The surface at issue is a mixed patch on Prp, the cysteine protease that trims a ribosomal protein in Bacillota: a strand with exposed backbone, a greasy pocket beside it, an acidic spot at one end and a hydrophobic loop at the edge. The binder is a nanobody. Structures and outcomes alike are computed, not measured: the shifts in binding reflect how well a structure prediction model rated each variant's interface.

Target (Prp): MIEVIFKKNNKLIKFSSKGHANFNENGKDLICSAVSSIIIGGLNALQNKDSFVIKIKSGYVDVESLIDASEHDIIVFETIYIQLKTIEENYSKYLKVI

Starting binder: QVQLQESGGGLVQAGGSLRLSCAASGRTSGIYMMAWFRQTPGKEREFVAAIGLKDPRILYADSVKGRLTISRGNAKNTVSLQMNVLKPDDTAVYYCAAFERYSLYQFLYWGQGTQVTVSS

Numbering runs sequentially along each chain, not by an antibody scheme. On the target, the strand is F52 to I56, the pocket is lined by L43, N44, K49 and I56, the acidic spot is D50, and the loop is L66 to D68. In the starting binder, CDR3 did most of the work: R101 paired with D50, L104 filled the pocket, and Y105, Q106, F99 and L108 lay along the strand. R57 and Y32 also met D50, while F37, F47 and L59 covered the loop.

## Step 1: R101F

R101, in the binder's CDR3, formed a salt bridge with target D50. The edit put a neutral aromatic ring there.

In the R101F variant, the binder's predicted hold on the target was much weaker, so R101 stayed. The new ring could not be placed reliably. The likely reason is the loss of the positive charge facing D50.

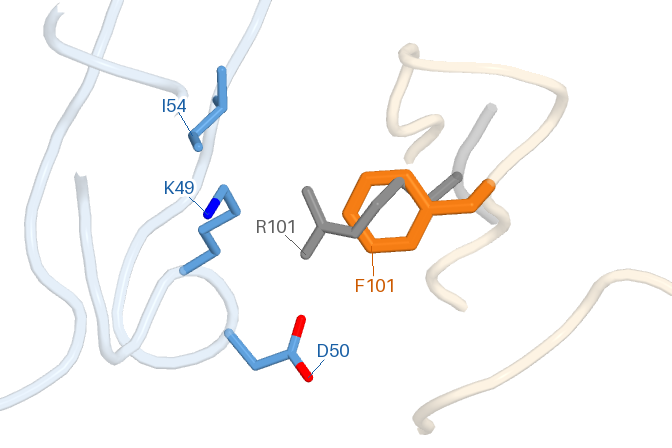
Close-up of R101F laid onto the earlier pose, with the old side chain in gray, the new one in orange and target residues K49, D50 and I54 in blue. Dashes in these pictures mark polar contacts in a single prediction; only those that persist from model to model count as bonds in the text.

## Step 2: K54N + Q106D

K54, in CDR2, had no steady contact with the target. Q106, in CDR3, hydrogen-bonded through its side chain to the backbone of F52 and I54 and packed against V53.

K54N + Q106D, binder against target: a large predicted regression from the running best, which was kept. Neither new side chain had a dependable position, so the contacts did not show which edit did the harm.

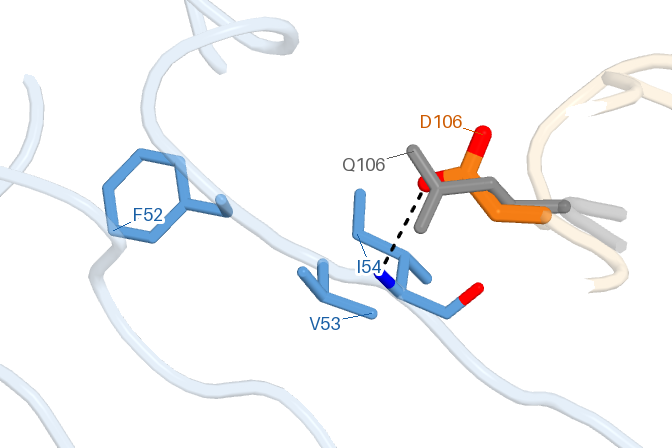
Close-up of Q106D with target residues F52, V53 and I54.

## Step 3: Y105L

Y105, in CDR3, rested its ring on target I56. Leucine kept the position hydrophobic but removed the ring and the hydroxyl.

It was Y105L alone that was being evaluated, and the result was predicted to be a looser binder than the running best, by a plain margin. Y105 stayed. L105 was not confidently placed, and the contacts did not explain why one hydrophobic side chain served worse than another.

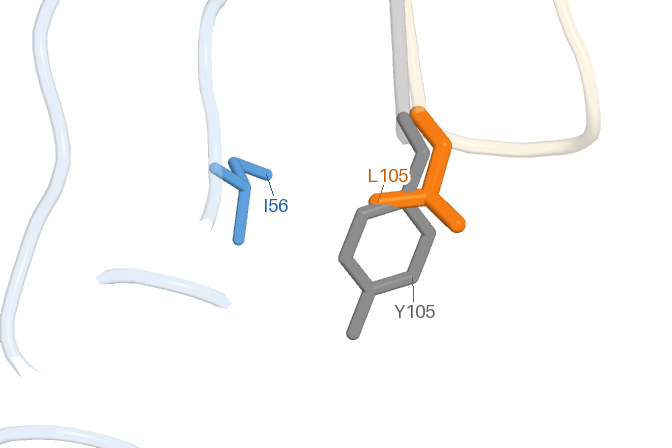
Close-up of Y105L beside target residue I56.

## Step 4: Y32R + F99W + Q106F

Three binder contacts changed at once: Y32 in CDR1 packed on D50, F99 in CDR3 packed on V53, and Q106 held the strand backbone at F52 and I54.

Scored against the running best, this variant's predicted binding was judged far worse, and none of the edits was kept. No new contact was resolved with confidence. Phenylalanine cannot replace glutamine's side-chain hydrogen bonds, which may have contributed, but the three effects could not be separated here.

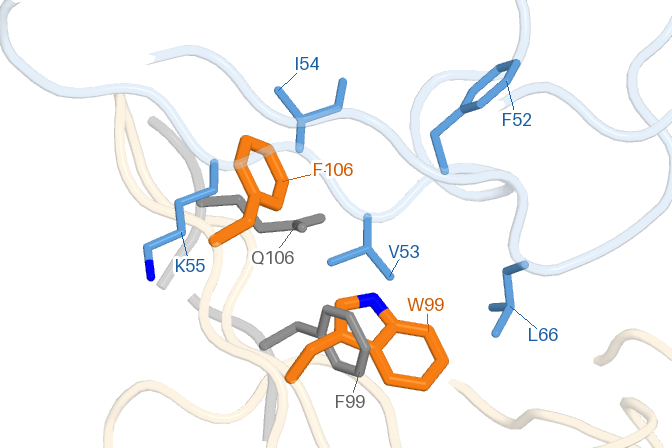
Close-up of F99W and Q106F with target residues F52, V53, I54, K55 and L66.

## Step 5: M33R + Q106D

M33, in CDR1, made only slight contact with D50 and L66. Q106D returned, this time without K54N.

The predicted effect on binding was neutral, and the running best stayed as it was, with M33 and Q106. R33's side chain hydrogen-bonded to the backbone of D50. D106 bonded to I54 through both its backbone and its side chain. Against that, Y32 lost its packing on D50, and binder E44 came near target E64, a like charge. Gains and losses may have roughly cancelled.

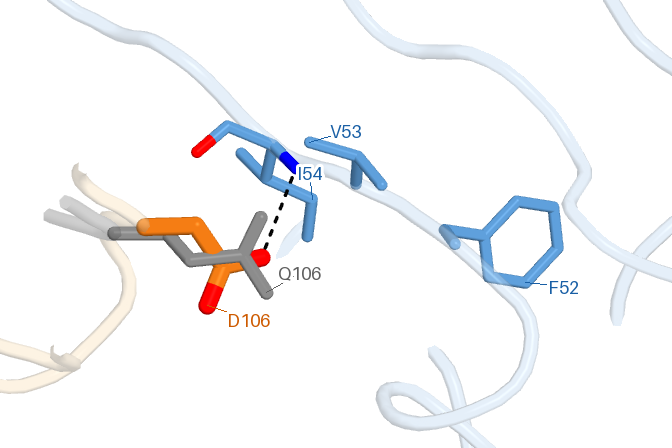
Close-up of Q106D with target residues F52, V53 and I54.

## Step 6: Q106F

This step isolated one edit from step 4, replacing the glutamine that bonded to the backbone of F52 and I54.

The direction of predicted binding was steeply downward, and Q106 stayed. F106 had no trustworthy placement. A side chain unable to hydrogen-bond probably suited this stretch of exposed backbone poorly, and the edit was enough by itself to produce a large predicted loss.

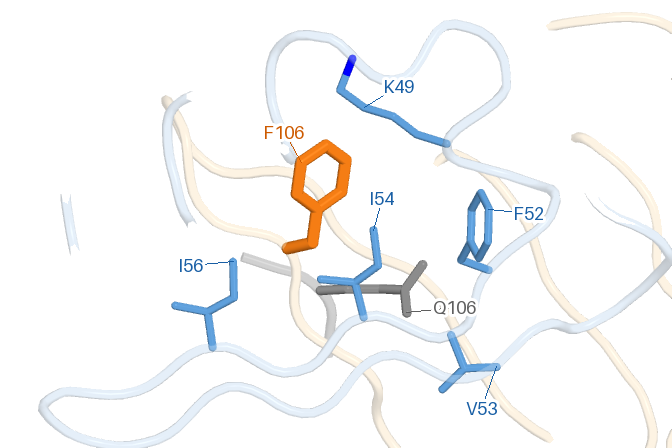
Close-up of Q106F with target residues K49, F52, V53, I54 and I56.

## Step 7: R101K + L104R

R101K kept the positive charge opposite D50. L104R put a charge where leucine had packed against L43, N44, K49 and I56.

In the R101K + L104R variant, the binder's hold was predicted to be much weaker, and both original residues stayed. Neither replacement was placed with confidence. A positive charge entering a largely greasy pocket, near target K49, is a plausible cause, though the share owed to R101K remained unknown.

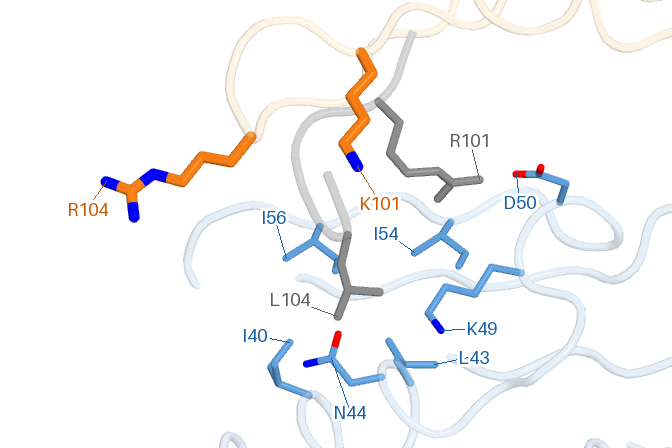
Close-up of R101K and L104R laid onto the earlier pose, with target residues I40, L43, N44, K49, D50, I54 and I56.

## Step 8: L104E

The same pocket residue was edited alone, this time to a negative charge, which might have been drawn to K49.

L104E, binder against target: a large predicted regression from the running best, so L104 stayed. The model gave E104 no settled position. Burying a charge against L43 and I56 probably cost more than any attraction to K49 returned.

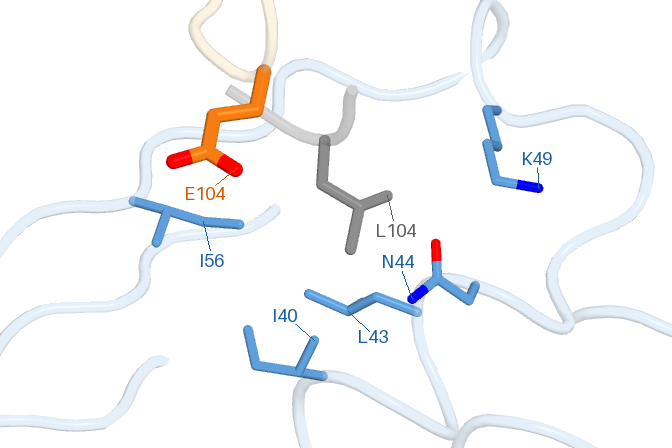
Close-up of L104E laid onto the earlier pose, with target residues I40, L43, N44, K49 and I56.

## Step 9: R101S + L104F

R101S removed the charge that paired with D50. L104F kept the pocket contact hydrophobic but made it larger and aromatic.

With both edits under evaluation, the result was predicted to be a far looser binder than the running best, and neither was kept. Both new residues were poorly resolved. The lost charge at 101 could account for much of this, so the pair said little about phenylalanine in the pocket.

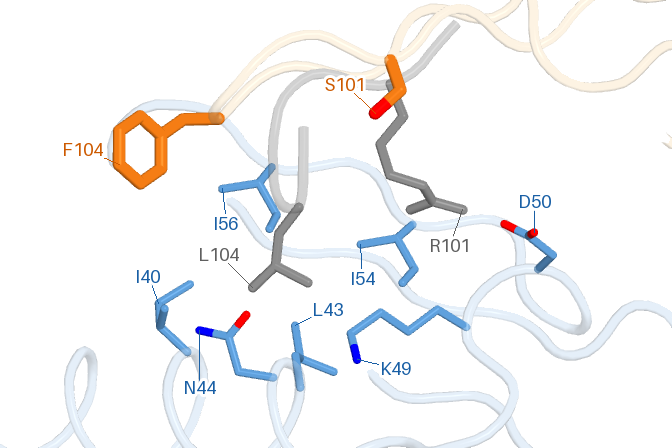
Close-up of R101S and L104F laid onto the earlier pose, with target residues I40, L43, N44, K49, D50, I54 and I56.

## Step 10: L104Q + Q106Y

L104Q offered the pocket a polar, uncharged side chain. Q106Y set a large ring with a hydroxyl against the strand.

Scored against the running best, the pair's predicted binding was judged far worse, and L104 and Q106 stayed. The new contacts were too uncertain to read. Glutamine's polarity probably suited the pocket poorly, but Q106Y may have been equally to blame.

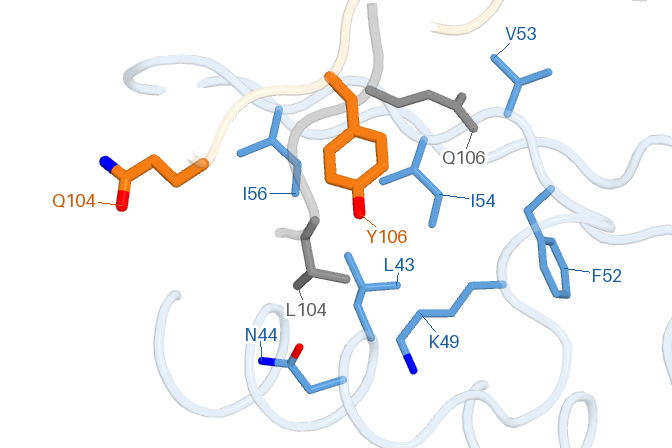
Close-up of L104Q and Q106Y laid onto the earlier pose, with target residues L43, N44, K49, F52, V53, I54 and I56.

## Step 11: L104M + Q106R

L104M was the mildest change yet at the pocket, one flexible hydrophobic side chain for another. Q106R brought a long, positively charged one to the strand.

The predicted effect was strongly unfavorable for binding, and neither edit was kept. No reliable contacts emerged for either residue. Since methionine is still hydrophobic, polarity cannot explain its part, and the contacts did not divide the blame.

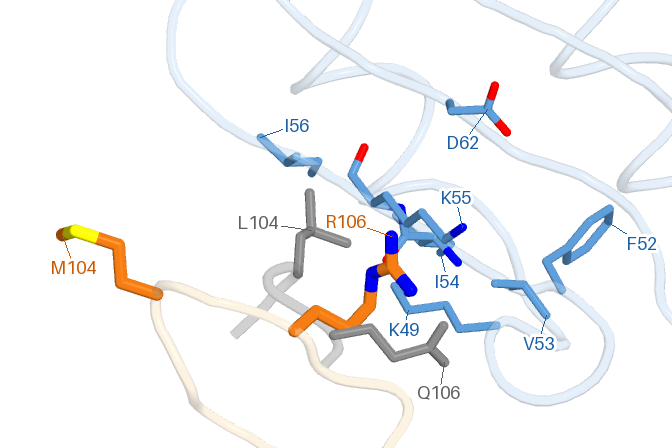
Close-up of L104M and Q106R laid onto the earlier pose, with target residues K49, F52, V53, I54, K55, I56 and D62.

## Step 12: R57P + R101I

Both binder arginines that formed salt bridges with D50 were replaced by uncharged residues, R57 in CDR2 and R101 in CDR3.

The direction of predicted binding was again steeply downward, and both arginines stayed. Neither new side chain was confidently positioned. Losing two positive charges beside D50 is the likely reason, though the step did not weigh one against the other.

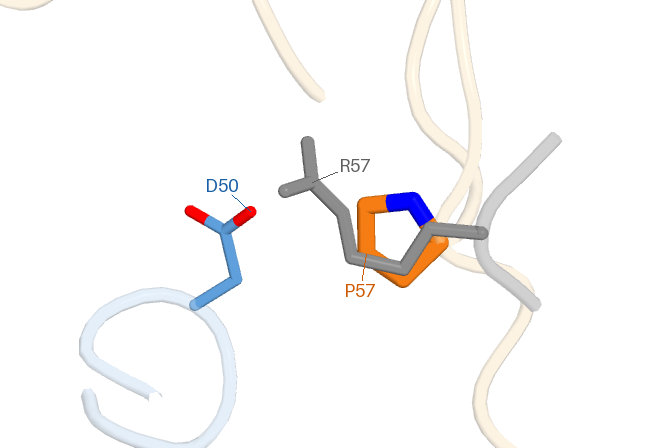
Close-up of R57P with target residue D50.

## Step 13: M33R + Y105S

M33R returned from step 5, now with Y105S, which exchanged the ring on I56 for a small polar side chain.

In the M33R + Y105S variant, the binder's hold was predicted to be much stronger, and both edits were carried forward. R33 again hydrogen-bonded to the backbone of D50. S105's side chain bonded to the backbone of I56 while still packing there. Q106 gained a backbone-to-backbone bond with I54 but lost its bond to F52, and Y32 no longer packed on D50. The added polar contacts with the strand probably helped. Y105S was never tried alone, so the credit is shared.

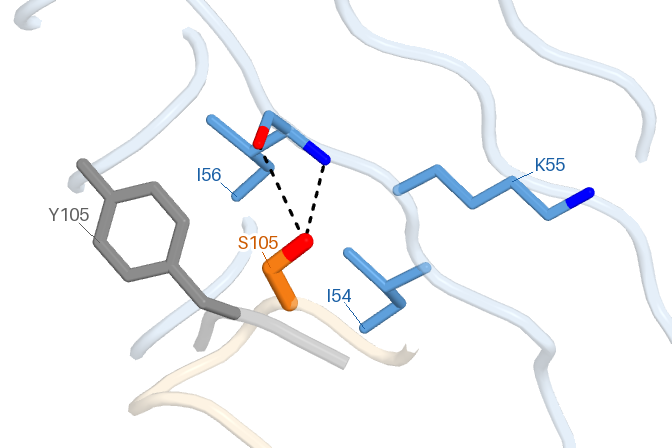
Close-up of Y105S with target residues I54, K55 and I56.

## Step 14: R33H + R57Y

Two arginines beside D50 changed: the newly adopted R33, bonded to its backbone, and R57, in a salt bridge with it.

R33H + R57Y, binder against target: a large predicted regression from the running best, which kept both arginines. Neither replacement had a dependable pose. Reduced positive charge near D50 is a reasonable suspicion, but the pair did not show which loss mattered.

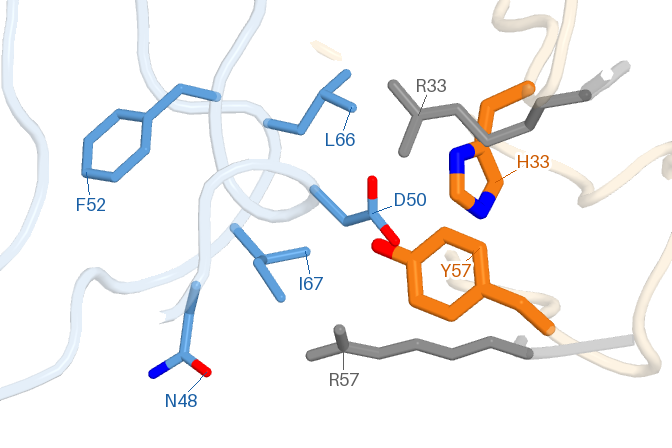
Close-up of R33H and R57Y with target residues N48, D50, F52, L66 and I67.

## Step 15: Q106D

Q106D came back alone, now beside R33 and S105. Q106 was bonding to I54 through both backbone and side chain.

With Q106D under evaluation, the result was predicted to be a tighter binder than the running best, by a plain margin, and D106 was carried forward. It kept both kinds of bond to I54 and added packing on V53. A short polar side chain that can still hydrogen-bond seems to fit here, at least in this context.

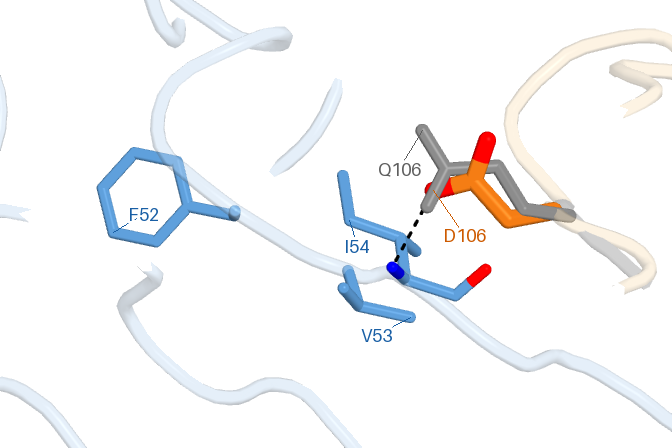
Close-up of Q106D with target residues F52, V53 and I54.

## Step 16: R57L

R57's salt bridge with D50 was tested by itself, with leucine in its place.

Scored against the running best, the variant's predicted binding was judged about equivalent, and R57 stayed. L57 packed on D50, while R33 picked up a salt bridge with it. That substitute charge pairing may be why the loss was tolerated.

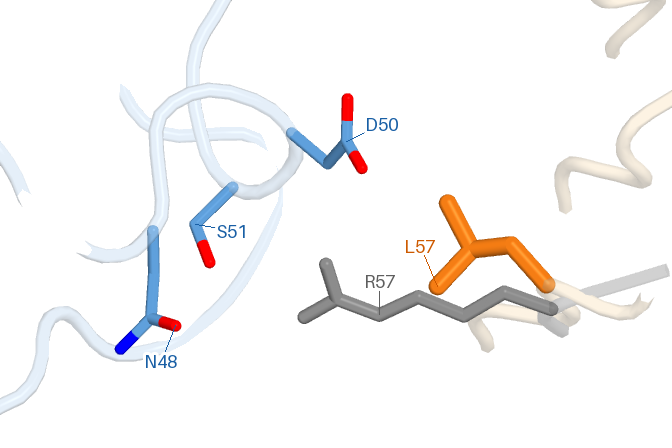
Close-up of R57L with target residues N48, D50 and S51.

## Step 17: G52N + I58T + S103G

None of the three original residues, G52 and I58 in CDR2 and S103 in CDR3, touched the target steadily.

The predicted effect was favorable for binding, by a plain margin, and all three edits were carried forward. N52 hydrogen-bonded with D50, and R33 gained a salt bridge there. T58 and G103 still made no steady contact. The new polar contacts at D50 are the likeliest source of the gain, but the edits were not separated.

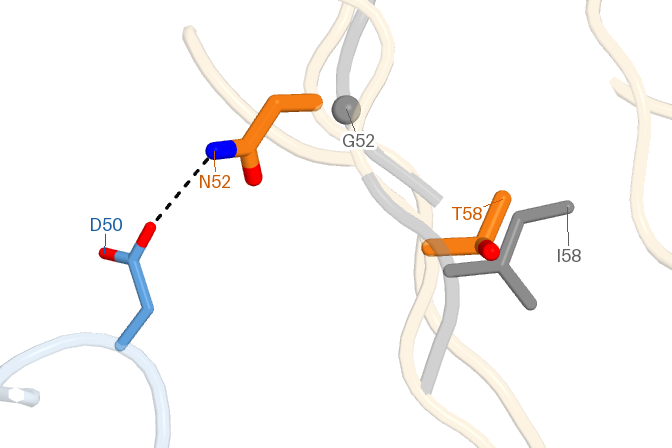
Close-up of G52N and I58T with target residue D50.

## The design that came out ahead

The overall best was the step 17 design, carrying M33R, G52N, I58T, S103G, Y105S and Q106D. Its binding was predicted to be far better than the starting binder's.

Final binder: QVQLQESGGGLVQAGGSLRLSCAASGRTSGIYRMAWFRQTPGKEREFVAAINLKDPRTLYADSVKGRLTISRGNAKNTVSLQMNVLKPDDTAVYYCAAFERYGLSDFLYWGQGTQVTVSS

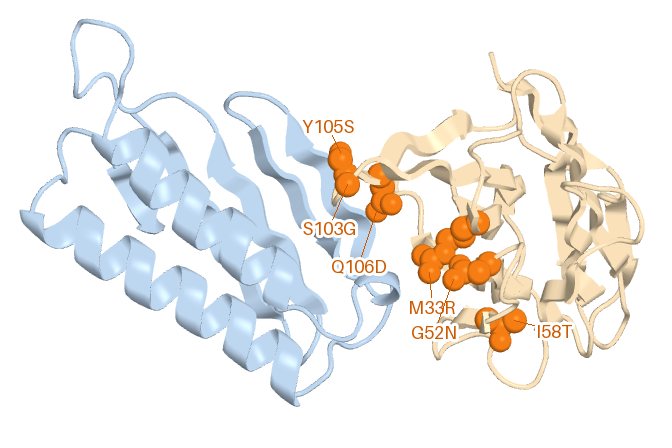
The whole final complex, with the target in pale blue, the binder in pale orange and the side chains that differ from the start as orange spheres.

## What this target wants from a binder

The predictions favored positive charge around target D50. R101 was the clearest case: R101F alone brought a large predicted loss, and every paired edit there also failed. R33 and N52 added contacts to D50 in the final design, though neither was credited alone. R57 looked replaceable by leucine once R33 was present.

In the pocket formed by L43, N44, K49 and I56, the predictions favored keeping L104. Glutamate failed alone; arginine, glutamine, phenylalanine and methionine failed only in company, so the case against the two hydrophobic ones is weaker.

Along the strand, they favored compact polar side chains that reach the backbone: serine at 105, facing I56, and aspartate at 106, facing I54. Phenylalanine at 106 is best avoided; tyrosine and arginine are doubtful, having been tried only alongside pocket edits. Aspartate's benefit depended on its surroundings.

At the loop, F37 and F47 on L66, and L59 on I67, were never edited, nor was F99 tested alone on V53. Keeping them hydrophobic is the cautious choice. Binder D62 still sat near target D68, a like-charge pairing that no step examined.